Interviewer: The target is a 2'-5' RNA ligase from Bacteroidota.

Target sequence: MSKTRRQLTLFIDEPLAKAIEDIRKTFNPKQYALIKSHVTLCREDEIEEIGKVIQNLYNLNHNYVTIAFGSATRFAQAKGVLIPAKSDNEQFHQLRSIVLQGIIDSPKQHDPHITLIHPRNGICTDSIFEEIKKTKLPTKLIFKEISLIEQTEGQAWRILKTFALKG

Starting binder: MEFSESFLERLRELGFEDMAEDYEYFRRNGATKEQLRDFLRKARIFLSDAEDYDAPEDAEFLRELIAFLERALAQ

This is the structural model for those sequences.
């Protein structure tokens, strides 16, 4: 039976994504081929009740989400690099609660971040990390829509539907 | 509040080099509540990723670190 995974994601729009995508294309091309740069809003285990999730998304009336980011940081035996959220990012957490309303009453703490090098299919040498640190990366992003995405058998993720936030 | 040397050693052993640098700074200088919140936020992100890519040793350590940080912030 095919493995199908679904997530809710906040994609990073051009031109702000350019520096991030240049890094990902150069140092993590396998992941770059599967999905564009993004912040995960809800992982697959949180949205198994997809019908209820979609109903919450249709009824959604939420402002744009602004997320502040800190400095690039290595993880997973220094194989991975991500940009973690900085500050509380209350709008992001409010959006998660609304999307998961009636499905998960106390959702797991999930802090926003952008993965530059995924540890499963990338590697980060000291030289690569120094190059990443010298790159001017966005420190604040505004997200205007939620994307429902799907992956089958490890293939590239595809967008099933988008849901607009309001400005 | 006491930032143990054993957590620093485990951060280094598991390859959380940037967090280890921050933790060492905290051991020498203390940490503000804002610094602890940022550090806790990173630990939570890495725990989620460790669970996603099935790294149980990383996840076990990060749960211990998170418990410590949560206690430190509650004071």

Every structure and binding outcome here is computed rather than measured.

Is F16Q+E51D predicted to make this binder stickier?

Designer: No, far less sticky. Originally, the binder's loop residue Phe16 rests against the target's Phe75, while Glu51, in its third helix, only grazes the target's Lys108. The variant has no reliable modelled placement. Trading an aromatic ring for a polar amide may be the greater cost, but the substitutions come together, so neither can be singled out.

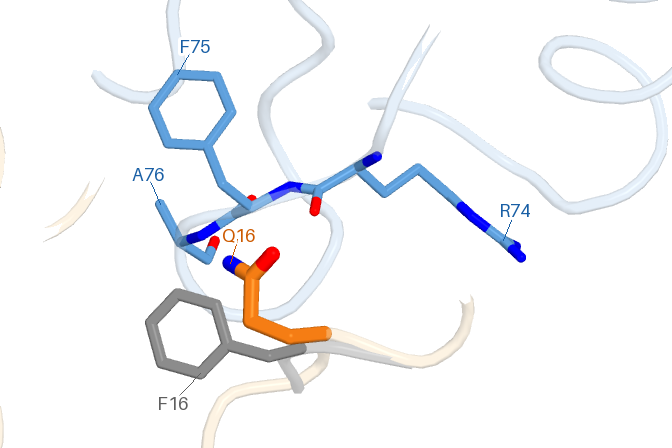
F16Q near target Arg74, Phe75 and Ala76, overlaid on the earlier pose, with the old side chain gray, the new one orange and target residues blue. In every panel, a dashed line is a polar contact in that particular model; the text goes by what most predictions agree on, which may be fewer bonds.

Interviewer: Can the F46L variant out-bind the template, our best design so far?

Designer: No, it is predicted to fall far short. Phe46, in the binder's third helix, lies against the target's Thr73, Phe75 and Leu82. With the smaller leucine, no convincing complex emerges, suggesting that this particular template depends on the ring's broad hydrophobic surface.

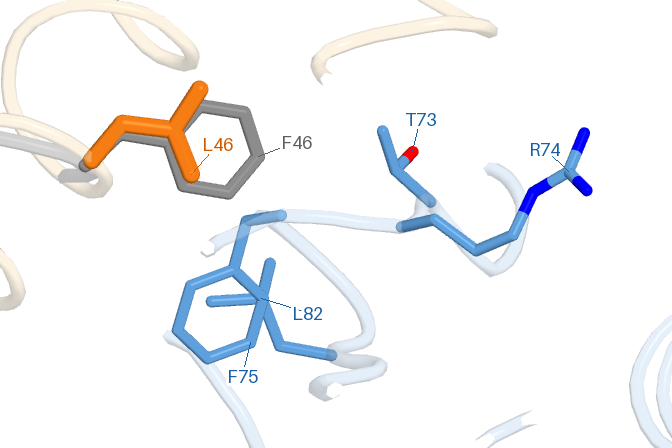
F46L overlaid on the earlier pose, with target Thr73, Phe75 and Leu82.

Interviewer: What's the binding verdict on L14W?

Designer: Unfavorable: much weaker predicted binding. Leu14, in the binder's first helix, hydrogen-bonds through its backbone to the target's Gln77. Tryptophan has the same backbone groups, yet the variant's position is uncertain. Its bulk may disturb the local fit, though the contacts don't settle that.

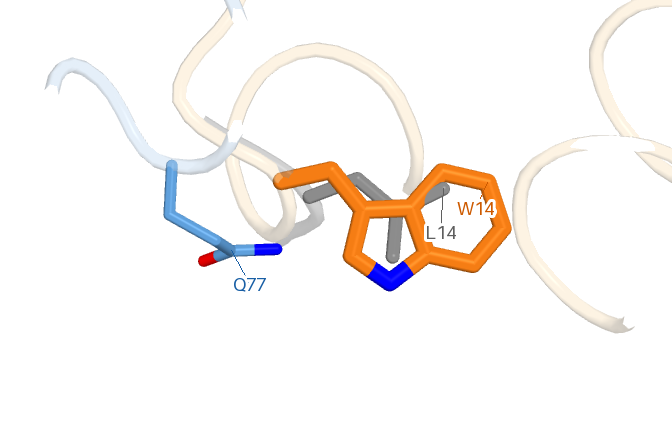
L14W overlaid on the earlier pose, beside target Gln77.

Interviewer: Does E51V leave binding intact?

Designer: No, it impairs predicted binding and leaves the docking in doubt. The binder's Glu51 merely brushes the target's Lys108, so contacts explain little. Valine removes a negative charge and suits helices less well; either could matter.

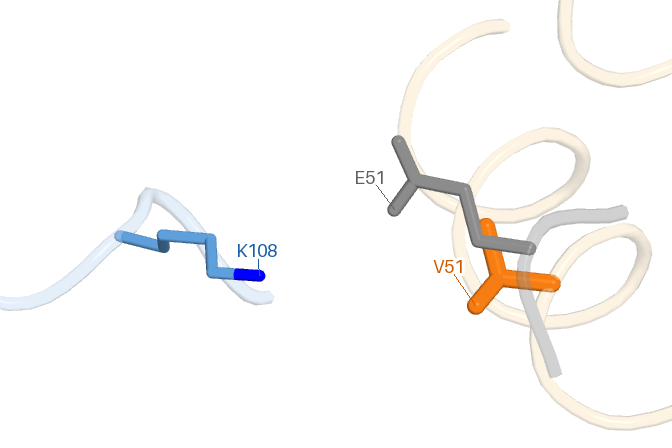
E51V beside target Lys108.

Interviewer: Would S48E+D49K damage the interface?

Designer: No, it is expected to benefit binding greatly, and it becomes the template. In the binder's third helix, Ser48 previously hydrogen-bonds to the target's Arg43, while Asp49 forms a salt bridge with that arginine and touches Phe75. Now Glu48 supplies the salt bridge, lies against Arg43 and hydrogen-bonds to the target's His110. Lys49 stretches along the target's Phe75, Leu82 and His113, hydrogen-bonding to the histidine.

The pair seems to divide the work well, with an acid facing arginine and lysine's long hydrocarbon stem covering nonpolar surface. The gain belongs to both together, and comes despite binder Asp18 losing its salt bridge to target Arg74.

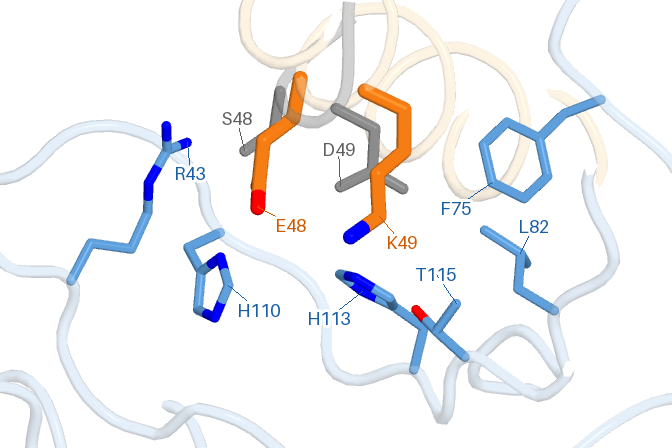
S48E+D49K with target Arg43, Phe75, Leu82, His110 and His113.

Interviewer: In what direction, if any, would D38E+E48L move binding?

Designer: Sharply downward, by prediction. In the binder's third helix, Asp38 scarcely reaches the target's Lys86 and Ser87, whereas Glu38 leans on Lys86 and hydrogen-bonds to the Ser87 backbone. Leu48 still touches the target's Arg43 and His110 but cannot make glutamate's salt bridge or hydrogen bond. Binder Lys49 also loses its bond to target His113, though binder Leu14 gains a backbone bond to target Gln77. The polar losses plausibly dominate, but neither substitution is isolated.

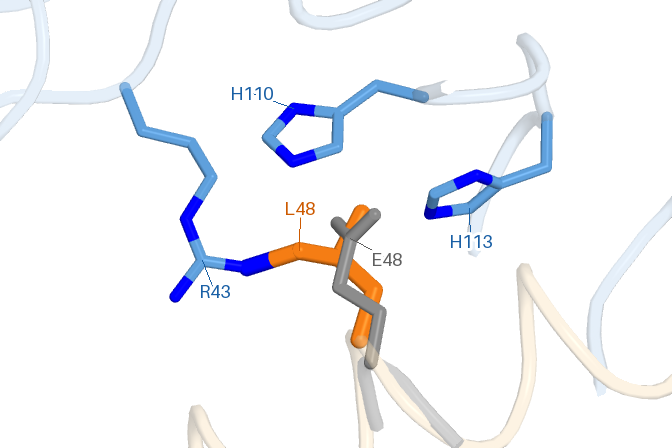
E48L with target Arg43, His110 and His113.

Interviewer: Does R41Y+D54W make the binder stickier?

Designer: No, much less sticky in the prediction, with no dependable pose. Arg41, in the binder's third helix, normally contacts the target's Ser87 and Asp111, hydrogen-bonds to the Ser87 backbone and pairs with Asp88. The binder's loop residue Asp54 just skims the target's Arg120. Tyrosine cannot replace arginine's charge, a plausible cause, although the tryptophan may contribute.

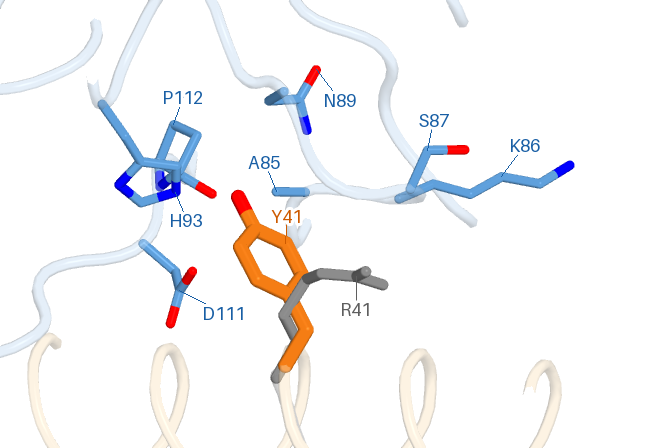
R41Y overlaid on the earlier pose, near target Lys86, Ser87 and Asp111.

Interviewer: Can F46L out-bind the template now that it carries S48E+D49K?

Designer: No, it roughly ties in predicted binding, so Phe46 stays. Leucine keeps the target's Thr73 and Phe75 but loses Leu82. Meanwhile, the binder's Asp18 and Lys42 gain contacts with target Thr73, and its Asp58 hydrogen-bonds to target Gln77. Perhaps Lys49, covering the same hydrophobic patch, makes the ring dispensable. A substitution's cost can depend on its neighbors.

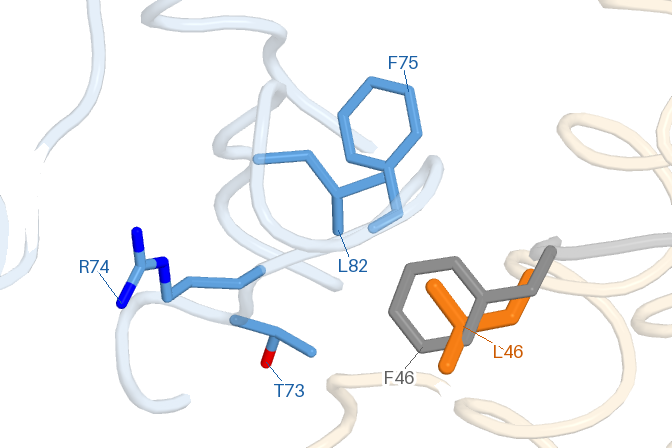
F46L with target Thr73, Phe75 and Leu82.

Interviewer: And the verdict on F46P?

Designer: Unfavorable: far weaker modelled binding. Proline retains only a glancing contact with Phe75 from that target patch. The binder's Asp18 loses its bond to the target's Arg74 backbone, and its Arg41 and Lys42 come away from target Asp111 and Pro84, respectively. Proline lacks the backbone hydrogen a helix needs, so distortion probably compounds the lost packing.

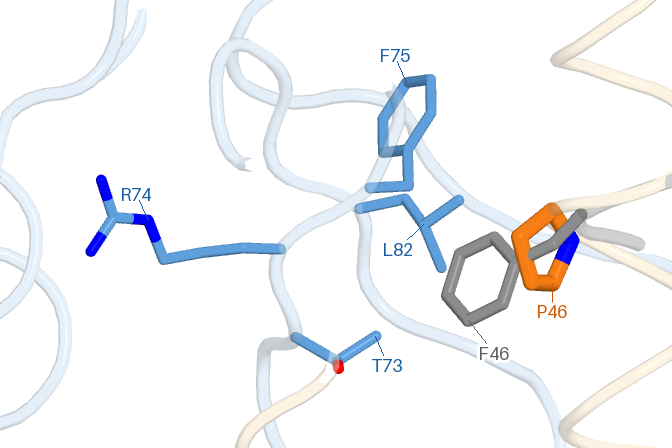
F46P with target Thr73, Phe75 and Leu82.

Interviewer: Does E17H leave binding intact?

Designer: Yes, and it improves predicted binding, so it joins the template. Glu17, in the binder's second helix, forms a salt bridge with the target's Arg74 but also sits near its negative Asp126. Histidine only lightly touches target Arg74 and Ala78, while binder Arg41 gains contact with target Ala85. Relieving the repulsion may be worth more than the salt bridge.

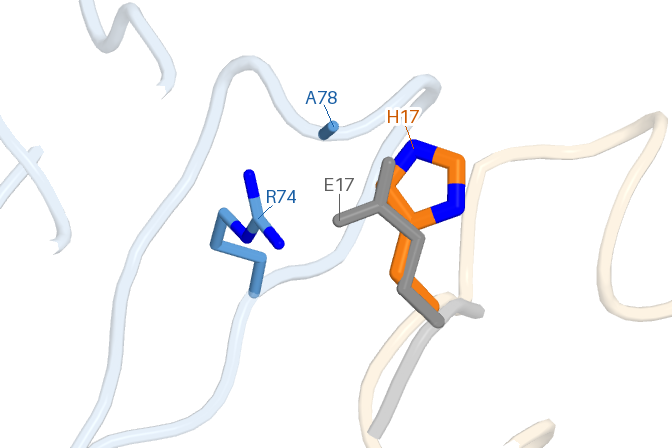
E17H with target Arg74 and Ala78.

Interviewer: Would Y53H damage the interface?

Designer: Yes, binding is expected to suffer. Tyr53, in the binder's third helix, nestles against the target's Phe75, Pro119 and Arg120 and hydrogen-bonds to His118. Histidine keeps Pro119 and Arg120, including a backbone bond to the latter, but loses Phe75 and His118. It appears too short to span the site.

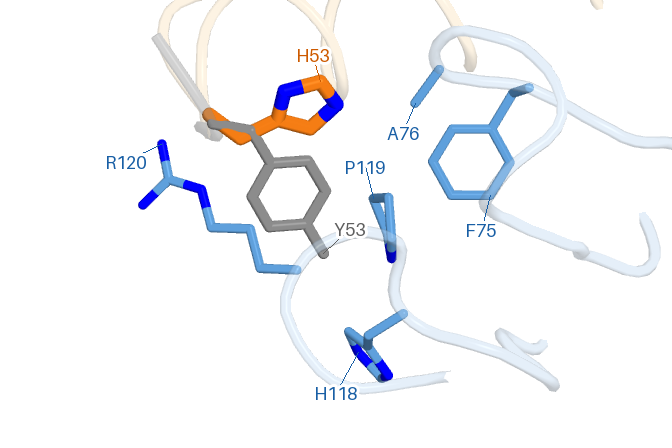
Y53H with target Phe75, His118, Pro119 and Arg120.

Interviewer: Which way would I45S move binding?

Designer: Steeply downward in the model. Ile45, in the binder's third helix, sits among the target's Leu82, Pro84, Asp111 and His113. With serine, no trustworthy arrangement is found. A small polar side chain presumably leaves that space unfilled.

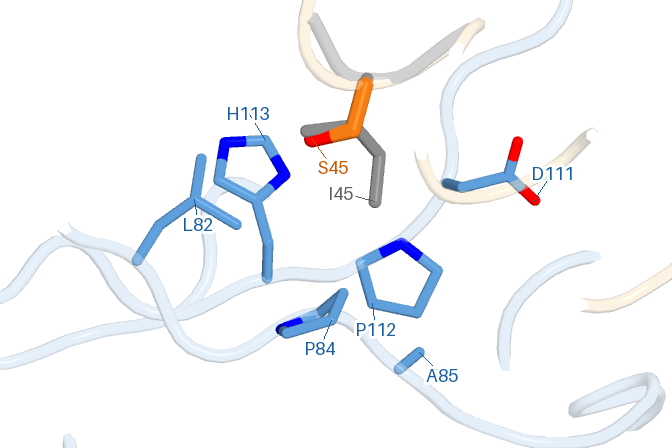
I45S overlaid on the earlier pose, with target Leu82, Pro84, Asp111 and His113.

Interviewer: Does K42T make the binder stickier?

Designer: Yes, it is predicted to be stickier, and this variant becomes the template. Lys42, in the binder's third helix, presses on the target's Pro84, whereas threonine hardly reaches Pro84 or Thr73. The binder's Arg41 and Arg44 also lose contact with target Ala85 and Gln109, respectively. The contacts don't account for the gain.

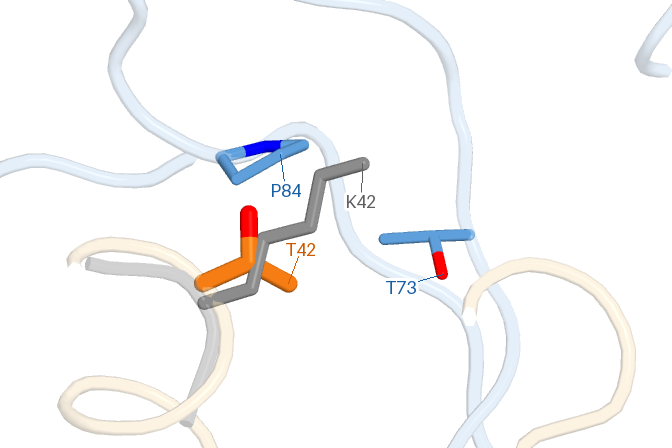
K42T with target Thr73 and Pro84.

Interviewer: Can the K49F variant out-bind the template?

Designer: No, the prediction is about level, so Lys49 remains. Phenylalanine keeps the target's Phe75, Leu82 and His113 and adds Thr115 and His118, but gives up the hydrogen bond to His113. Binder Tyr53 loses contact with target Phe75 and its backbone bond to Arg120, and binder Leu14 loses a bond to target Gln77. The extra packing seems to be offset by these losses.

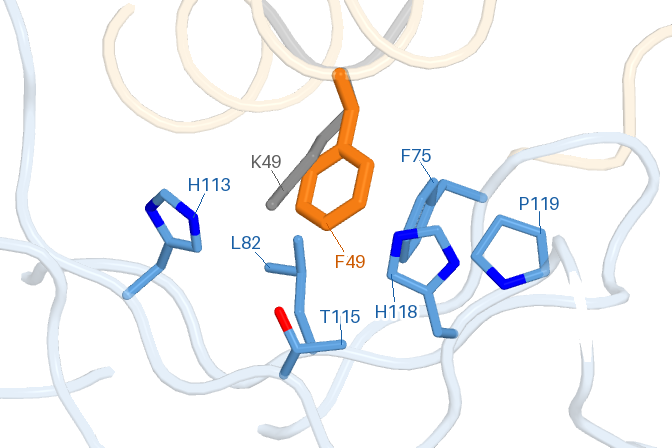
K49F with target Phe75, Leu82, His113, Thr115 and His118.

Interviewer: What's the verdict on R41N?

Designer: Unfavorable: much weaker computed binding. Asparagine preserves the hydrogen bond to the target's Ser87 backbone, but loses the Asp88 salt bridge and the packing against Ser87 and Asp111. The binder's Arg37 and Arg44 pick up contacts, yet its Leu14 and Gly15 lose backbone bonds to target Gln77 and Ala78, and its Phe16 leaves target Phe75. Arginine's reach and charge may steady the whole interface.

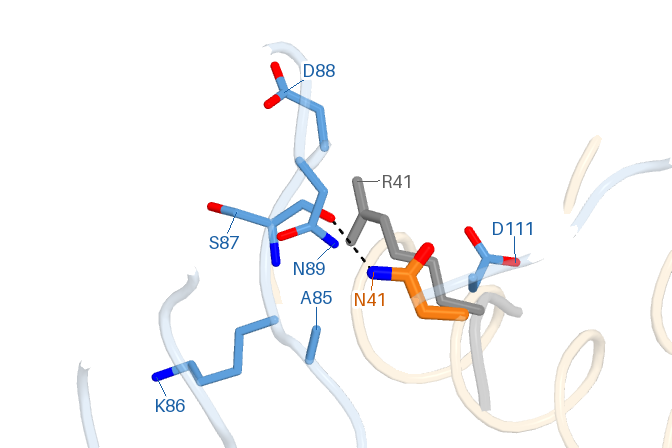
R41N with target Ser87, Asp88 and Asp111.

Interviewer: Which design comes out best overall?

Designer: The one carrying E17H+K42T+S48E+D49K. It has a confidently modelled interface and is predicted to bind far better than the starting binder.

Final sequence: MEFSESFLERLRELGFHDMAEDYEYFRRNGATKEQLRDFLRTARIFLEKAEDYDAPEDAEFLRELIAFLERALAQ

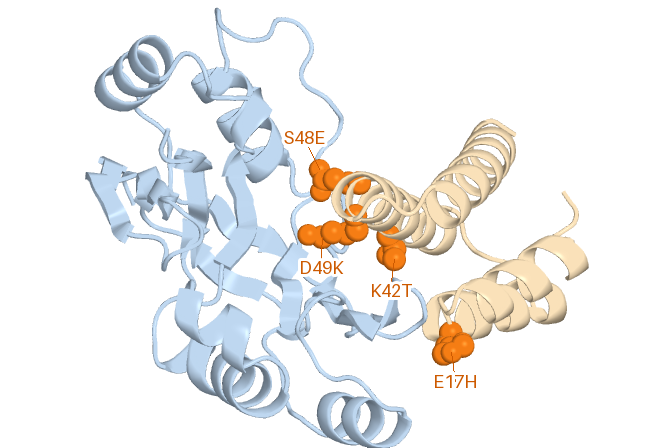
The final complex, with the target pale blue, the binder pale orange and side chains that differ from the start as orange spheres.

Interviewer: What does this target want from a binder?

Designer: The predictions favor a third helix that covers the target's Phe75, Leu82 and Pro84, with charged partners on either side. On the binder, that means a substantial hydrophobic residue at 45, phenylalanine at 46, lysine or phenylalanine at 49, and tyrosine at 53. Leucine serves at 46 only in the template with Glu48 and Lys49. Binder Arg41 pairs with target Asp88, while binder Glu48 and Asp52 pair with target Arg43.

Outside that helix, the favored design keeps Leu14 and Gly15 bonded to the target's Gln77 and Ala78, Phe16 against its Phe75, and Asp18 paired with its Arg74. Histidine is preferred to glutamate at binder position 17, and threonine to lysine at 42.

The predictions argue against tryptophan at 14, serine at 45, proline at 46, valine at 51, histidine at 53, and giving up Arg41. Losing Phe16 or Glu48 also looks risky, though each is replaced only alongside another substitution.